The surface that this binder covers on its target, a UPF0149 family protein, is mostly helical, with a nonpolar patch of methionine, leucine and tyrosine bordered by acidic side chains and two loops.

The target's sequence is: MTPDYEKIQDILSYVQSPYTPEDCHGMLCAMLIVNNSLQCKRWLGEICTQNGEGESLEGDHHDTLCALYEHTKQELNDTLLNFTLLIPEEHNSLNARVTSLKKWCDGFLFGLALAGVKDLTHVPEDSMEILQDITTISQASEEEEEDEMNEVAYSDIVEYVRMGVLLINEEMHPMNRPQTIQ

The starting design, a minibinder of 92 residues, is: MSEELERYAEIIRELRREYGDTAEFLKAVIRRFSDNPEIIEAGEEQVERLGRLGKDRRIVRVLALKFFRAVGLDEYAYELADLIIELLEEDE

Here is the predicted structure of the unmutated complex.
């Protein structure tokens, strides 16, 4: 099942969430990395916190967001590295995609804080270096609109974040260690 | 040391002597350790996507770990991934 950015966006708008799909996905990834037993309802509680004016999360909408949760959980631990960031499709302008990548990174950092990782000095060194780069990306200026460098640089940065998230997942949420042969 | 692990390690060392280019070496490891076309295709695609990230030992290690788990070598995955990194660093 492939996540549908626009469908997620419609649901978030319906419930008047303050978050975009990329915010929510980045947040979910971080929360799952810190706590692989995270329940979908905990993530839903964060992204659907409302000002009291939006529609409640019901039936099909709830199921769609939980499907995203299950899909993301599976991809983070996928052995074929099929994990992808939930950001707008390539036909969107470069500026829009860069803005969304920033939001994804902001959501990820916020999700770490929500999950209890508020001080980067307590994470493994490689993860800390990646998180520093993710912070820098979240602060990237929109002057990166030049076609020649920005399209290639954008693709490289997305790939870096994708692989960096998988590295952080490995370091902060290690699987059962293989039996050593001694 | 396990005889199985030592045999796998020697295969990887031999491939490194045969393939000096990082991408070609990693693809050779993939093809040597799997007969499954889906795993081979996915692994080679990930190697191609690396581009400049292929010089980042942290990233290559994650790729290697995931690959060895995909082919059923979970218990040796860390040691084999570390060997790959060691061999890549010897040429730097």
């Amino acid at each position: 099942m492939t996540p549908d950015y626009e469908k997620i966006q419609d649901i978030l708008s319906y419930v008047q969430s303050p978050y975009t799909p990329e915010d929510c996905h980045g947040m979910l990834c971080a929360m799952l990395i810190v706590n692989n037993s995270l329940q979908c309802k905990r993530w839903l509680g964060e992204i659907c916190t409302q000002n009291g004016e939006g529609e409640s999360l019901e039936g099909d909408h709830h199921d769609t967001l939980c499907a995203l949760y299950e899909h993301t959980k599976q991809e983070l631990n996928d052995t074929l590295l099929n994990f992808t960031l939930l950001i707008p499709e390539e036909h969107n302008s470069l500026n829009a995609r860069v803005t969304s990548l920033k939001k994804w990174c902001d959501g990820f950092l916020f999700g770490l804080a929500l999950a209890g990782v508020k001080d980067l000095t307590h994470v493994p060194e490689d993860s800390m270096e990646i998180l520093q780069d993710i912070t820098t990306i979240s602060q990237a200026s929109e002057e990166e609109e030049e076609d020649e460098m920005n399209e290639v640089a954008y693709s490289d940065i997305v790939e870096y974040v994708r692989m960096g998230v998988l590295l952080i997942n490995e370091e902060m949420h290690p699987m059962n260690r293989p039996q050593t042969i001694q | 040391m396990s005889e199985e692990l030592e045999r796998y390690a020697e295969i990887i060392r031999e491939l490194r002597r045969e393939y000096g280019d990082t991408a070609e070496f990693l693809k050779a490891v993939i093809r040597r350790f799997s007969d499954n076309p889906e795993i081979i295709e996915a692994g080679e695609e990930q190697v191609e996507r690396l581009g400049r990230l292929g010089k980042d030992r942290r990233i290559v290690r994650v790729l290697a770990l995931k690959f060895f788990r995909a082919v059923g070598l979970d218990e040796y995955a860390y040691e084999l991934a570390d060997l790959i990194i060691e061999l890549l660093e010897e040429d730097e």

At the outset, binder helix 3 meets the target's Leu80 and Leu81, while helix 4 lies across the target's Met163, Leu166 and Leu167. Binder helix 5 reaches the target's Glu170 and the loop beyond it. All structures and binding effects here are computed, not measured. Each variant is made from the best design so far.

The first variant pairs Ala42→Val with Asp74→Glu, and its predicted effect on binding is neutral. Valine rests against the target's Leu80 as alanine does, and neither acid at position 74 holds a steady contact. Neither mutation is kept.

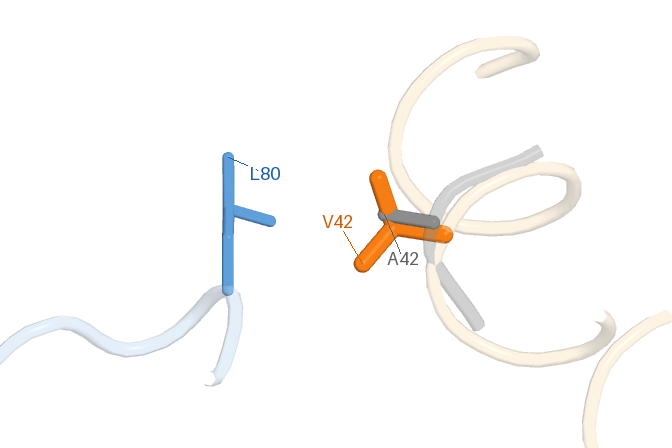
Ala42→Val beside the target's Leu80, with the old side chain in gray, the new one in orange and the target in blue. Here and below, any dashes link polar atoms that lie close in one sampled model; only those that persist from model to model count as bonds in the text.

Modelling places Arg58→Ser far below the best design so far. The arginine, in helix 4, lies against the target's Asp126 and Ile130, forms a salt bridge with Glu129 and hydrogen-bonds to Tyr160. With serine, the binder cannot be placed reliably, which suggests that these interactions help to anchor it. Arginine stays.

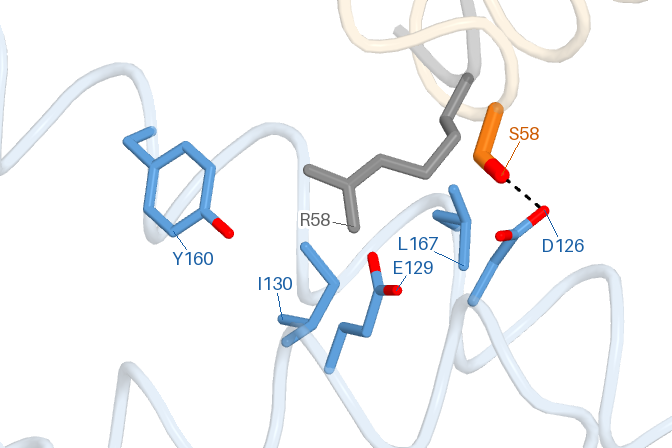
Arg58→Ser among the target's Asp126, Glu129, Ile130 and Tyr160.

After Leu65→His, the binder is expected to lose affinity. Both side chains touch the target's Glu170, but the surroundings shift: binder Lys66 gains a salt bridge to that glutamate, binder Tyr78 loses its hydrogen bond to it, and binder Arg58 leaves the target's Ile130. The polar ring may disturb an arrangement that an aliphatic side chain supports, and leucine is retained.

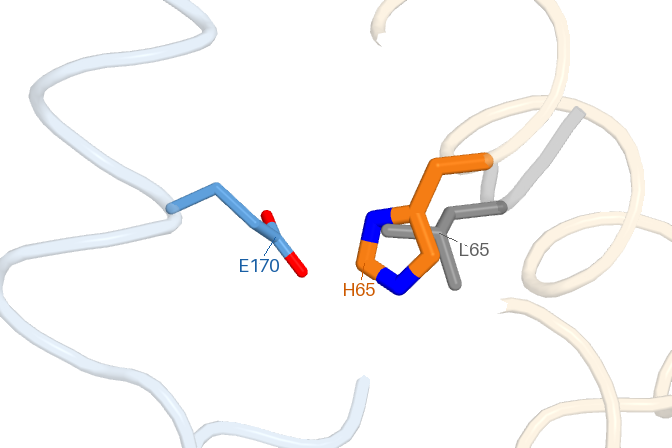
Leu65→His next to the target's Glu170.

According to the prediction, Glu38→Asp makes the binder no better or worse at holding the target. Glutamate reaches from helix 3 to the target's Leu80, whereas the shorter aspartate has no lasting partner. That contact seems to matter little, and the design is left as it is.

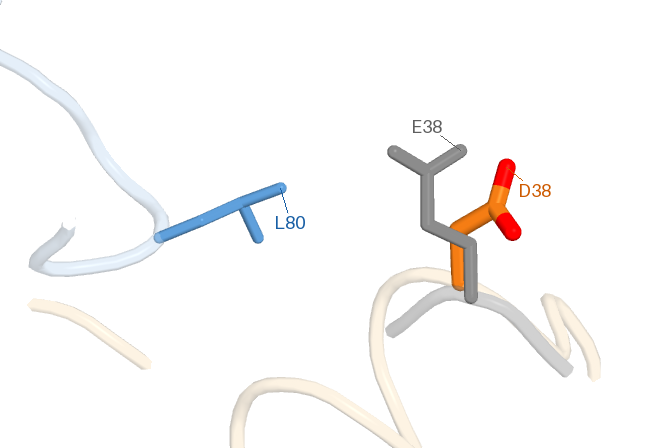
Glu38→Asp near the target's Leu80.

Once Arg69→Ala is introduced, the modelled binding becomes tighter. Arginine forms a salt bridge with the target's Glu170 and leans on Met175; alanine keeps neither contact, while binder Leu63 now meets the target's Leu81. A salt bridge must repay the cost of shedding water and immobilizing a long side chain, and this one perhaps does not. Removing it may also let helix 4 settle differently. Ala69 is carried forward.

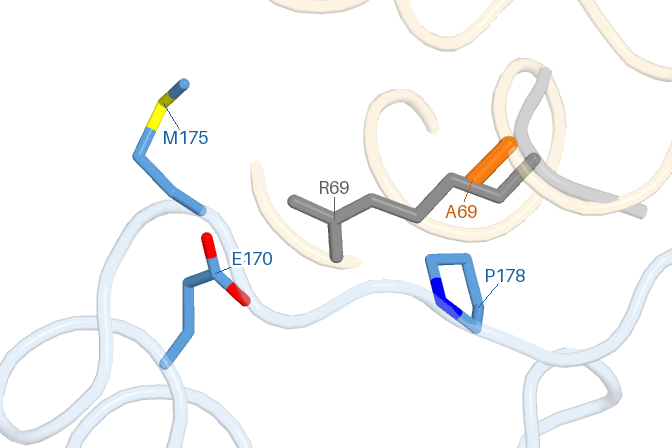
Arg69→Ala with the target's Glu170, Met175 and Pro178.

For Tyr78→Val, the computed binding outlook is negative. The tyrosine extends from helix 5 to hydrogen-bond with the target's Glu170, while valine, short and without a hydroxyl, makes no steady contact. The missing bond is the likely cause, and tyrosine remains.

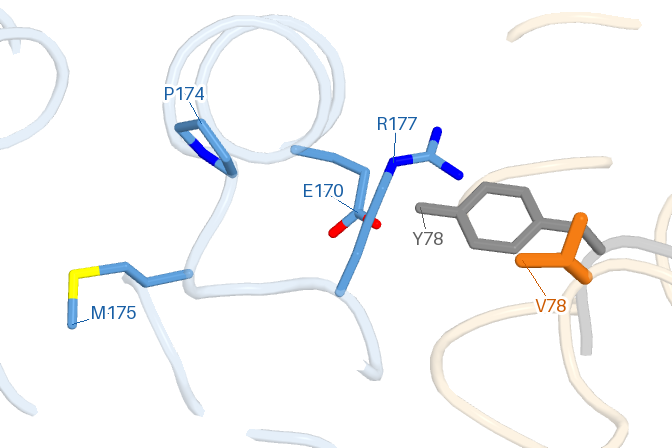
Tyr78→Val with the target's Glu170, Pro174, Met175 and Arg177.

The calculation puts Gln46→Asn level with the best design so far. Glutamine hydrogen-bonds to the target's backbone at both Leu80 and Leu81. Asparagine keeps only the first of these bonds, but still touches Leu81 and bonds to the target's Arg162, and binder Ala69 gains contact with the target's Met175. The shorter amide apparently does much the same job, and is not adopted.

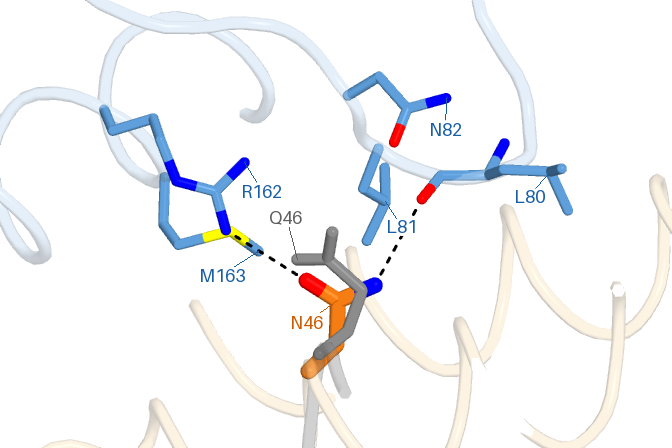
Gln46→Asn beside the target's Leu80, Leu81 and Arg162.

With Arg58→Phe, the binder is predicted to suffer a large loss of affinity. The ring touches the target's Asp126, Glu129, Ile130, Tyr160 and Leu167, but cannot supply arginine's salt bridge or hydrogen bond. Elsewhere, binder Arg57 pairs with the target's Asp126 and Glu129, and binder Leu50 meets the target's Met163, while binder Leu53 and Leu63 part from the target's Glu159 and Leu81, respectively. Taken with the serine result, this suggests that position 58 needs arginine's polar interactions, which neither packing nor a neighbouring charge replaces. The mutation is dropped.

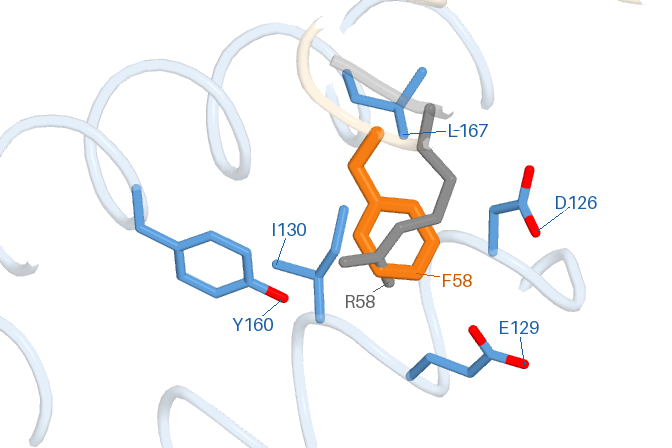
Arg58→Phe among the target's Asp126, Glu129, Ile130, Tyr160 and Leu167.

By the prediction, Lys66→Tyr makes the binder better at holding the target. Lysine touches the target's Thr79 and Leu81 and forms a salt bridge with Glu170. Tyrosine gives up the charge pairing, yet stays against those residues and also reaches the target's Asp78 and Leu166. Its broad ring probably fills the space between the target's loop and helix better than a flexible chain does. Tyr66 joins Ala69 in the best design so far.

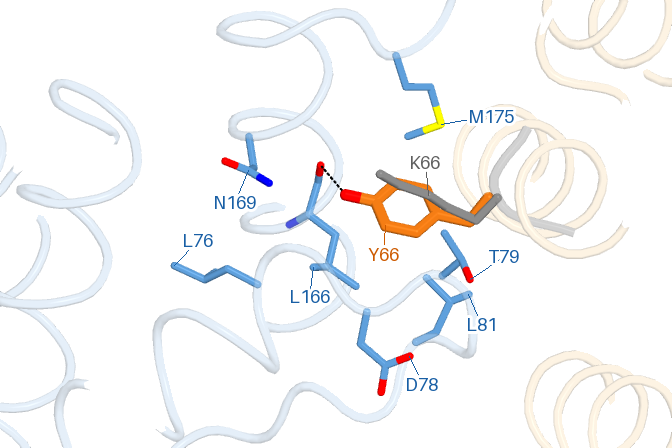
Lys66→Tyr with the target's Asp78, Thr79, Leu81 and Leu166.

When Ile59→Trp and Asp74→Lys are introduced together, the modelled binding becomes far weaker. Isoleucine contacts only the target's Met163, whereas tryptophan also presses on Ile130, Tyr160, Gly164 and Leu167. The new lysine lies against the target's Met175 and Arg177, bringing two positive charges close. Among other shifts, binder Val62 loses the target's Leu166. Either crowding or repulsion could be responsible, and this variant alone cannot separate them. Both mutations are set aside.

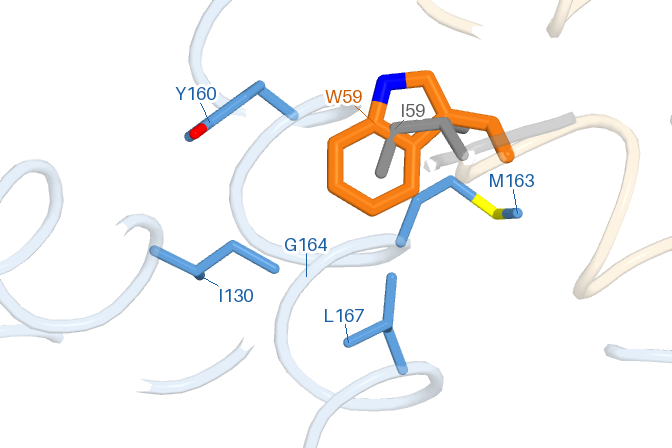
Ile59→Trp, from the paired variant, among the target's Ile130, Tyr160, Met163, Gly164 and Leu167.

For Ile59→Trp alone, the predicted outlook is strongly negative. Tryptophan makes the same contacts as before, and binder Val62 again loses the target's Leu166, so the setback does not require the lysine. The indole is probably too bulky for this site and displaces the neighbouring packing, even though it touches more of the target. It is not kept.

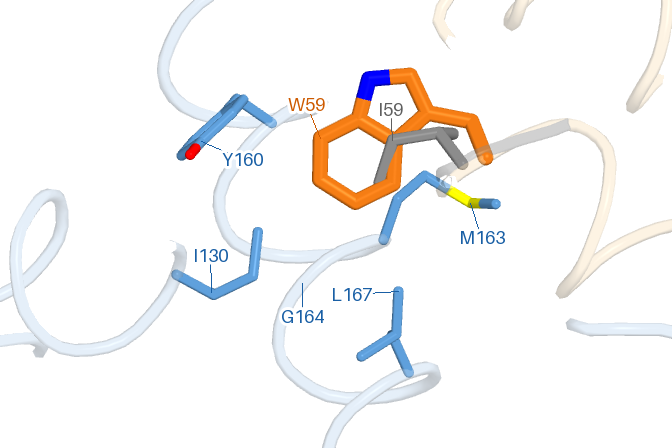
Ile59→Trp on its own, with the target's Ile130, Tyr160, Met163, Gly164 and Leu167.

Modelling places the combination of Ile59→Leu and Asp91→Gly above the best design so far. Leucine keeps the contact with the target's Met163 and adds Tyr160, while position 91, in a binder loop, has no steady contact before or after. A better fit from different branching at the same volume is plausible, although neither mutation is tested alone. Both are carried forward.

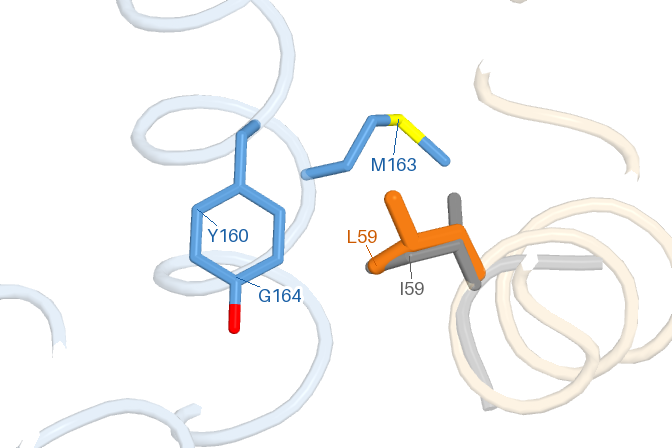
Ile59→Leu beside the target's Tyr160, Met163 and Gly164.

After Leu65→Ile, the expected affinity is about the same. Leucine by now touches the target's Glu170 and Met175; isoleucine keeps only Glu170, and binder Ala70 gains the target's Thr79. The position seems to accept either aliphatic shape more readily than histidine. Leucine stays.

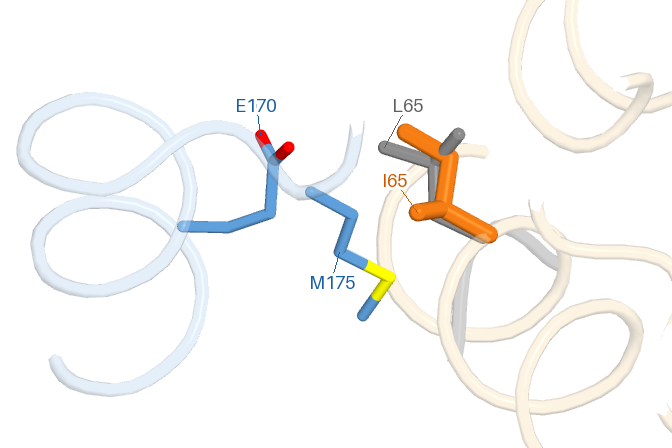
Leu65→Ile with the target's Glu170 and Met175.

Phe67→Trp together with Glu75→Leu is predicted to leave the binder's hold much as it is. Either ring at position 67 only grazes the target's Thr79, and leucine gives up glutamate's faint contact with the target's Asn176. Binder Ala70 gains the target's Thr79 as binder Glu38 loses its contact with Leu80. Both mutated positions appear peripheral, and neither change is retained.

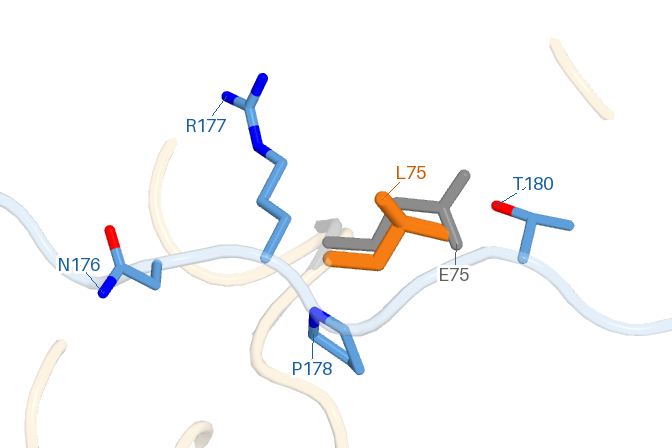
Glu75→Leu near the target's Asn176, Arg177, Pro178 and Thr180.

Once Asp74→Glu is introduced by itself, the computed binding is neither tighter nor weaker. Both residues make a backbone hydrogen bond with the target's Asn176, an interaction that apparently tolerates the extra methylene, and binder Ala70 again picks up the target's Thr79. Aspartate remains.

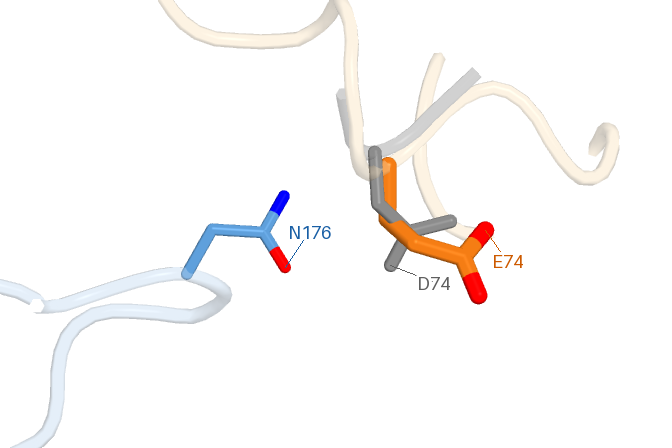
Asp74→Glu next to the target's Asn176.

The best design overall carries Ile59→Leu, Lys66→Tyr, Arg69→Ala and Asp91→Gly. It is predicted to bind far better than the starting design, and its interface is modelled with confidence.

Its sequence is: MSEELERYAEIIRELRREYGDTAEFLKAVIRRFSDNPEIIEAGEEQVERLGRLGKDRRLVRVLALYFFAAVGLDEYAYELADLIIELLEEGE

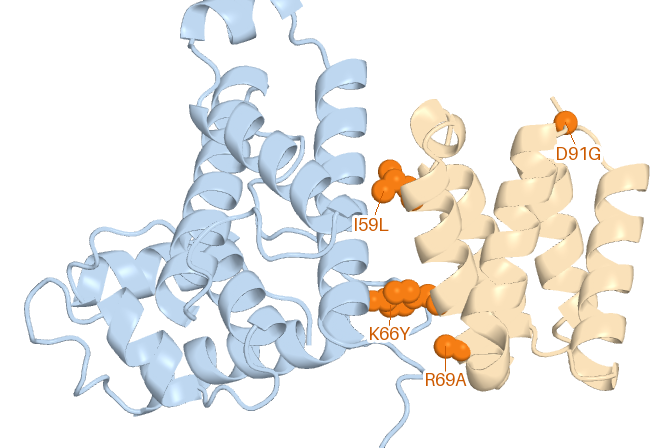
The whole final complex, with the target in pale blue, the binder in pale orange and the side chains that differ from the start as orange spheres.

Against this target, the predictions favor a binder whose helix 4 combines a polar anchor with closely fitted packing. The anchor is Arg58, paired with the target's Glu129 and Tyr160. Medium-sized aliphatic residues, Leu59 and Val62 in the best design, cover the patch around the target's Met163, with leucine or isoleucine at binder position 65. Tyrosine is preferred to lysine at position 66, and alanine to arginine at 69, although each choice removes a salt bridge to the target's Glu170. That glutamate appears well served by a hydrogen bond from binder Tyr78. Either amide suits position 46, and the changes tried at 38, 42, 67 and 75 make little difference, as does exchanging the acids at 74. The predictions argue against replacing Arg58, shortening Tyr78 to valine, putting histidine at 65 or forcing a ring as large as tryptophan's into position 59.